# A nanobody against the helical face of a DUF3168 protein

A helix face rich in alanine poses an awkward chemical problem. Its short side chains offer little to grip, and the polar groups around it cost energy to bury unless they find new partners. Such a face, bordered by loops, was the site on this DUF3168 domain-containing protein from Hyphomicrobiales.

Target sequence: MSARNVLQTAIHAVLSADATLTALIAEDGIVDRRLPTQRLPVIVYGAVDARNLTADIERTEEHKLTFEIWSDAPGRREIEQIVDRLSLLLGDVSLSLDGYVLINLQRSGVTVRRQARSGYFYAEVRFRAVTETA

Starting nanobody: QVQLVESGGGLVQAGASLRLSCAASGSTDGSFYYVEGWYRQAPGKQRELVAAILSGIPIENYADSVKGRFTISRDRAKNMVYLQMNSLKPEDTAVYYCNFLDLDDFRFEKSWGQGTQVTVSS

Predicted structure:
């Protein structure tokens, strides 16, 4: 598996196994894409951009990860709790990657807004990860 | 495909202990990432995650309502997952389900068995 796929799989395992996070979102609410029938709140895996950082013998990749969060609550509390828990889980986790070493995983940005048309709250939580071939 | 059968439920008094068992059949071979979890559903409530073990990452997670009282464990030789439930309370009354989420092929969909009923009387 690619470093990107191994990283995303490890992240999904951590998020799916966290009882606090899963209590904040809908059942089966961590998904690759939001279907029209998906109950809210939901965490959607967004864009992933990967690029090589070195031309040396050892391959090092940078990954830019986006998590999209949707909430239909009347206020911001629900989506902020989800953002906070997601950030905590990925900020404190030691990930074992099959065939790779995780050098760094850091939150690089958060945007929270209300979508004018629906009134739903939407968040993007962005992370930067660096992996090396093991 | 992994097939799961829960057992060990029953009617007990508050303060008692029970040990639930989850027998897995079929293959878990070759999966590096998988989540083994116990869930429960009380009448009129959504199913909630109670405890989970991640393979490849030595993390055990518990719902706040059961921390210190419940322990999840795995016997890989017997292909069994257990939930030791101590100091049971009436609010632990529910149908308990186990589930195995194989993440190596990005299948996120869960299927559920019949579960095992736990009833705690006061």

All structures and binding changes here were computed, and none was checked by measurement. Numbering runs sequentially along each chain and follows no antibody scheme. A script chose the swaps, and each candidate was built on the current lead and compared with it.

In the starting model, the binder's V35, L49, A52, L54 and N61 gathered around the target's A17. The binder's F32 and Y33 reached the target loop around S96, while CDR3 lay along the helix near N5 and H12.

## The CDR loops along the helix

L101N was a probable wash for binding. This CDR3 leucine had only grazed the target's H12 and S16, and the polar asparagine made no lasting contact. There was apparently little to lose here, and the starting design remained the current lead.

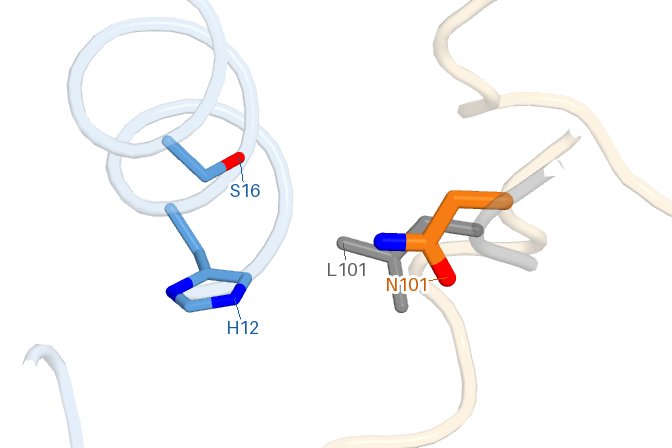
L101N near the target's H12 and S16, with the old side chain in gray, the new one in orange and target residues in blue. Here and below, any dashes link polar atoms that lie close in one sampled model; a bond that most other predictions lack is treated as absent in the text.

The Y33R+I59V+F106L+F108Y candidate was predicted to be a far weaker binder than the current lead. It could not be placed reliably on the target, so its contacts were unknown. In the lead, CDR1's Y33 lay against the target's V6, T9 and A10 and hydrogen-bonded to the backbone of S96 and D98. In CDR3, F106 met the target's N5 and F108 met its H12 and D32, whereas I59 in CDR2 had no stable partner. All these aromatic contacts changed together, so no single swap could be blamed.

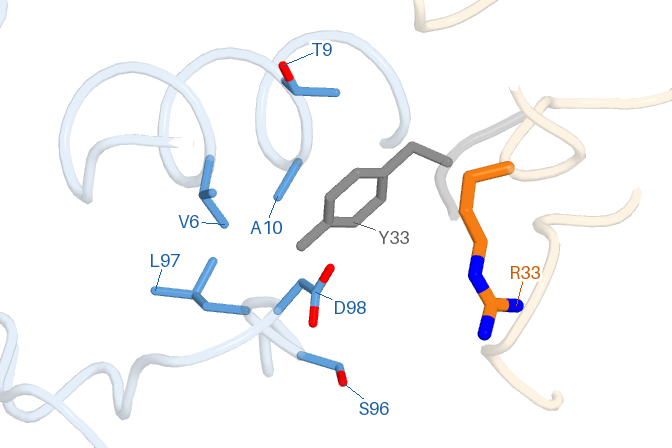
Y33R, overlaid on the earlier pose, beside the target's V6, T9, A10 and S96 to D98.

Predicted affinity after Y33R+G56P+I57E+F108I was sharply reduced, with no dependable binding pose. Besides replacing the rings at binder positions 33 and 108, this candidate stiffened CDR2 and gave it a charge where G56 and I57 had skimmed the target near S96. The contacts did not reveal which change mattered.

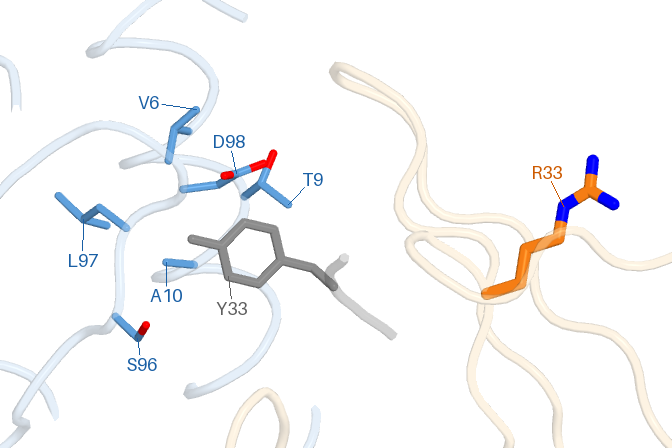
Y33R in this candidate, set on the earlier pose, with the target's V6, T9, A10 and S96 to D98.

## CDR2 and the surface around A17

With A52F, the nanobody was expected to bind far less strongly. The methyl group of A52 in CDR2 had rested on the target's A17, and the phenylalanine variant found no convincing pose. Alanine against alanine implies a close approach, which probably left no room for a ring.

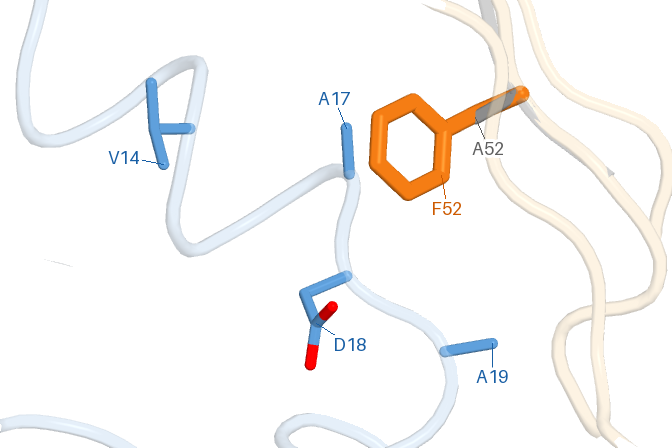
A52F, superimposed on the earlier pose, near the target's V14, A17, D18 and A19.

Following F32Y+I57T+N61A+L101D, the modelled complex was much less stable, and its geometry was uncertain. The binder's N61 had touched the target's A17 and D18 and hydrogen-bonded to the A17 backbone, a bond that an alanine side chain cannot make. That loss was a plausible cause. However, the binder's F32 also gained a hydroxyl beside the target's D98, and the lightly engaged I57 and L101 became polar.

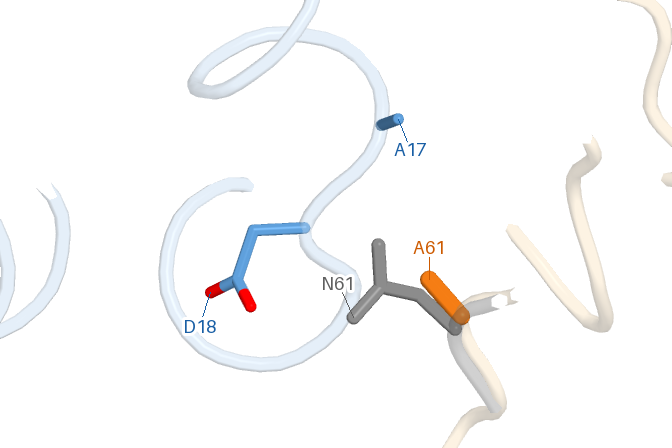
N61A, placed on the earlier pose, next to the target's A17 and D18.

L54F was a probable impairment, and a large one. This CDR2 leucine had fitted against the target's A13, V14 and A17, while the variant yielded no trustworthy pose. Both side chains are hydrophobic, so the likely difficulty was fitting a larger, flat ring where a branched chain had sat.

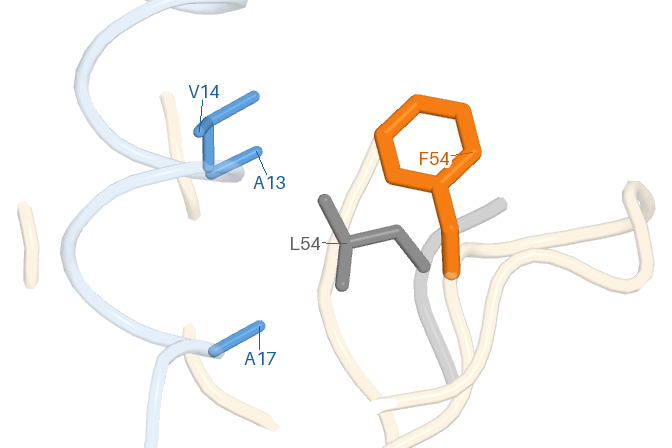
L54F, overlaid on the earlier pose, facing the target's A13, V14 and A17.

The Y33R+A52K+L54P+F106Y candidate came out as a far weaker binder in the prediction and had no reliable placement. It put a long, charged lysine opposite the target's A17 and a backbone-constraining proline in place of the binder's L54. Either could have disrupted the close fit, though the swaps facing the target's A10 and N5 confounded the result.

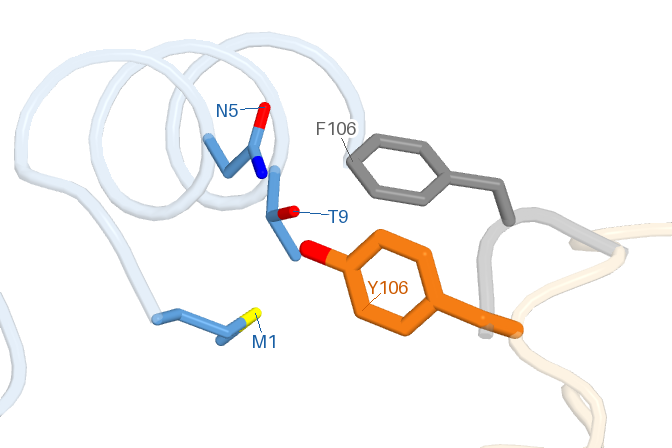
F106Y, set on the earlier pose, near the target's M1, N5 and T9.

## CDR3 and the centre of the helix face

Computed affinity after D104S was improved. Neither the aspartate nor the serine in CDR3 kept a contact with the target, so contacts did not explain the gain. Removing a negative charge near an acidic target, or changing the loop's preferred shape, may have helped. This candidate became the current lead.

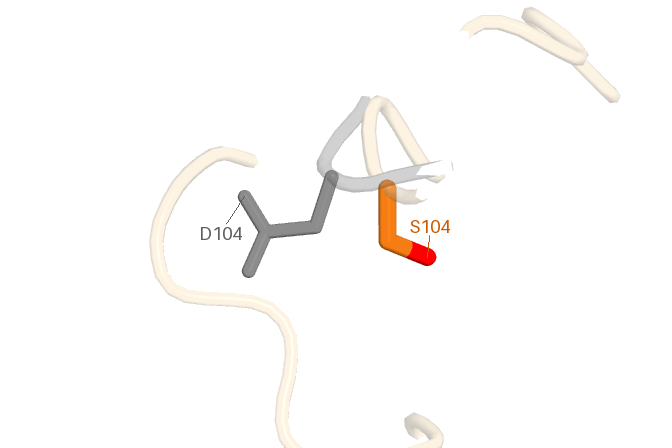
D104S, with no target residue close enough to be drawn.

Given Y33R+A52F, the current lead was predicted to bind much less strongly, and no clear pose emerged. A52F alone had already produced such a result, presumably by crowding the target's A17. This candidate therefore said little about arginine at binder position 33.

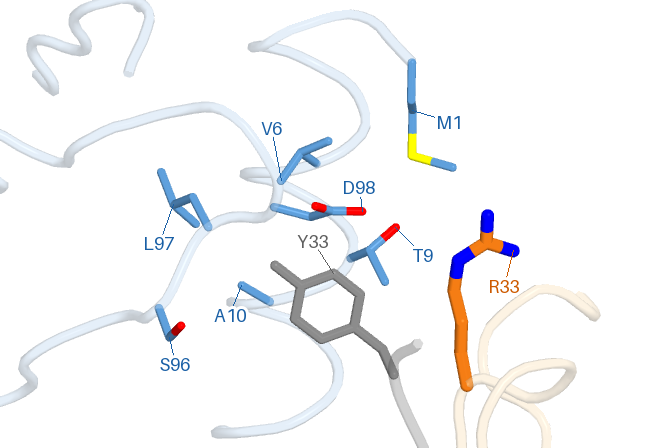
Y33R, superimposed on the earlier pose, with the target's M1, V6, T9, A10 and S96 to D98.

Following V35T+L54N+F106L+F108W, the complex was predicted to be less stable. The tryptophan extended position 108's reach from the target's H12 to its Q8, D32 and Y45, but the other positions loosened. The binder's T35 only brushed A13 and A17, where valine had sat firmly. Its N54 kept those alanines but lost V14, and its L106 traded N5 for glancing contacts with the target's T9 and D32. Polar groups on the nonpolar centre may have cost more than the larger ring could repay.

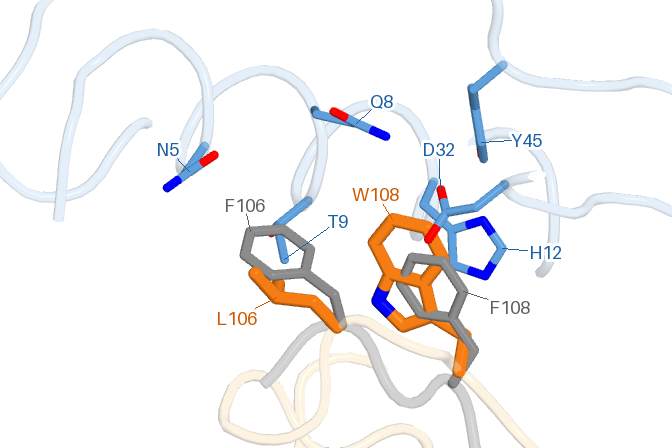
F108W and F106L among the target's N5, Q8, T9, H12, D32 and Y45.

## The target loops flanking the helix

I57E+P58D was a probable improvement in binding. In CDR2, I57 had made only faint contact with the target's V14, S94 and S96, whereas E57 hydrogen-bonded to both the backbone and the side chain of S96. Position 58 had no lasting contact before or after.

The surroundings shifted too. The binder's Y33 gained the target's A13 but lost V6 and its bond to D98, the binder's L54 left A17, and framework R47 formed a backbone hydrogen bond with the target's E27. A carboxylate suits a serine's hydrogen-bond donors, although removing the proline may also have helped. Both swaps were carried into the current lead.

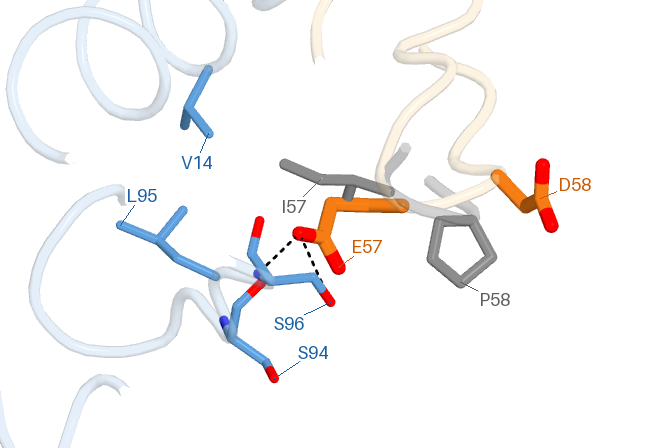
I57E and P58D beside the target's V14, S94, L95 and S96.

The Y33G+F108L candidate was computed to be a far weaker binder, with no credible pose. The binder's Y33 had spanned the target's A10, A13 and S96, bonding to the S96 backbone, and F108 had covered the target's H12, D32 and Y45. Glycine removed one side chain entirely and leucine shrank the other, probably stripping support from both flanks.

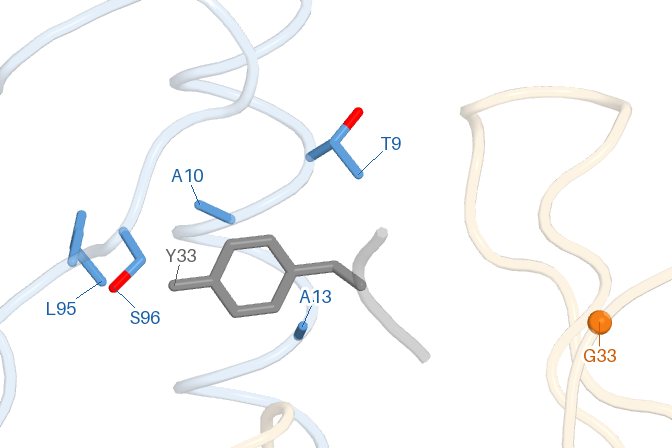
Y33G, overlaid on the earlier pose, near the target's T9, A10, A13, L95 and S96.

Predicted affinity after V35A+N61D was greatly reduced, and the nanobody moved to a different pose. Its V35 had covered the target's A13 and A17, and its N61 had hydrogen-bonded to D18 and the A19 backbone. Now A35 just reached the target's P36, while D61 lay along L35 to T37 and bonded to T37. A smaller hydrophobe and a negative charge beside the target's D18 could each have disfavored the original site.

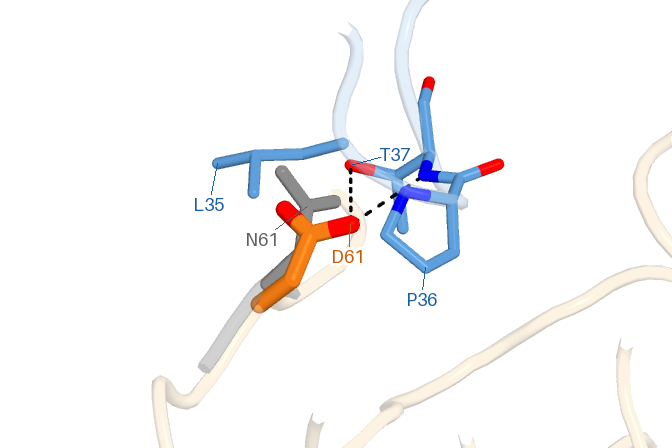
N61D by the target's L35, P36 and T37, with the old binder laid onto the new pose.

Once changed by F32Y+V35W, the nanobody was expected to bind far less strongly and could not be positioned with confidence. Its F32 had lain along the target's S96, L97 and D98. Tryptophan at position 35 probably overfilled the space above the target's A13 and A17, but the added hydroxyl at position 32 was never tested alone.

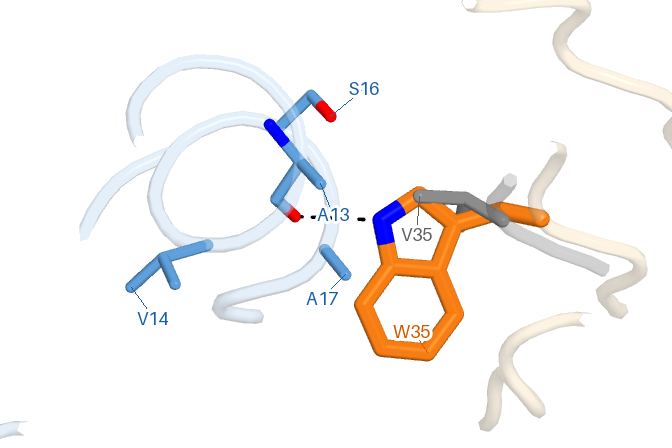
V35W against the target's A13, V14, S16 and A17.

Following F32L+E57K+L103V+F108I, the computed complex was less stable. The binder's L32 and I108 lost the steady contacts that the phenylalanines had made with the S96 loop and the H12 region. Its K57 bonded to the target's S94 backbone instead of S96, and its V103 kept T9 but lost H12. Elsewhere, the binder's Y33 regained its bond to D98 but left A13, and L54 left V14. The result suggested a cumulative loss of coverage.

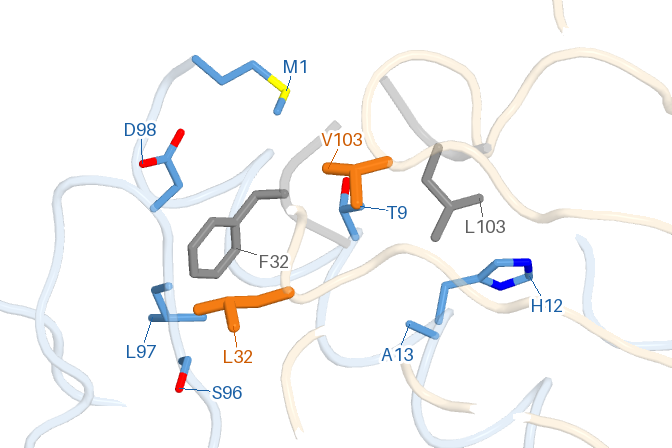
L103V and F32L near the target's M1, T9, H12, A13 and S96 to D98.

Y33R+G56P+L103V+F106I was a probable improvement in binding and became the current lead. The binder's R33 still lay on the target's A10 and A13 and bonded to the S96 backbone, which suits arginine's aliphatic stem and hydrogen-bonding tip. P56, like the glycine, only skimmed S96. In CDR3, V103 met the target's H12 and A13 where leucine had met T9 and H12, I106 firmed up a faint contact with N5, and F108 gained T9. The backbone bond between the binder's R47 and the target's E27 disappeared.

No swap could take sole credit. Every earlier Y33R candidate had also changed A52 or F108 and had lacked the lead's later swaps, so those results had not ruled out arginine.

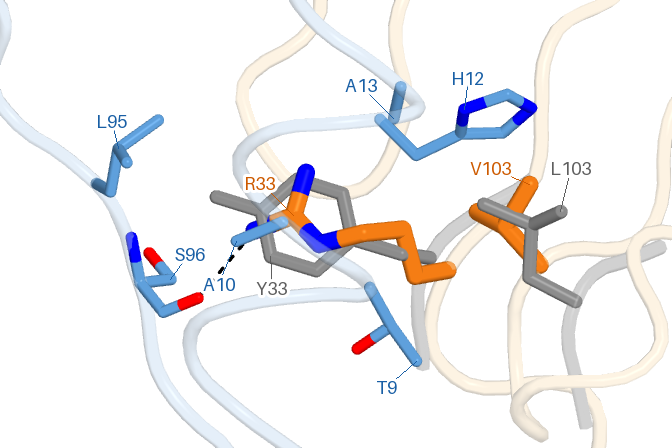
Y33R and L103V beside the target's T9, A10, H12, A13, L95 and S96.

## What this target wants from a binder

The best design carried Y33R+G56P+I57E+P58D+L103V+D104S+F106I. It was predicted to bind far better than the start, with a confidently modelled interface.

Final nanobody: QVQLVESGGGLVQAGASLRLSCAASGSTDGSFRYVEGWYRQAPGKQRELVAAILSPEDIENYADSVKGRFTISRDRAKNMVYLQMNSLKPEDTAVYYCNFLDVSDIRFEKSWGQGTQVTVSS

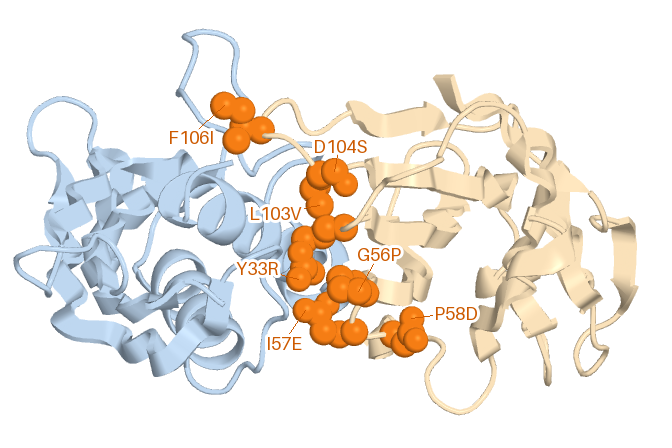
The final complex, with the target in pale blue, the binder in pale orange and side chains that differ from the start as orange spheres.

The predictions favored a close, nonpolar fit over the target's A13, V14 and A17, supplied by the binder's V35, L49, A52 and L54, with N61 bonding to the A17 backbone. At the S96 loop, they favored phenylalanine at binder position 32, a long hydrogen-bonding residue such as arginine or tyrosine at 33, and glutamate at 57, which arrived with D58.

Along the rest of the helix, the favored design kept F108 over the target's T9 and H12, flanked by the aliphatic V103 and I106. Serine was preferred to aspartate at binder position 104, despite making no contact. The binder's R47 and K110 formed salt bridges with the target's E27 and D28, though neither was tested by a swap.

The clearest changes to avoid were aromatic rings at binder positions 52 and 54, each predicted to be very damaging alone. Combined swaps also argued, less directly, against polar residues on the central patch, reducing position 33 to glycine, and replacing F32, V35, N61 or F108.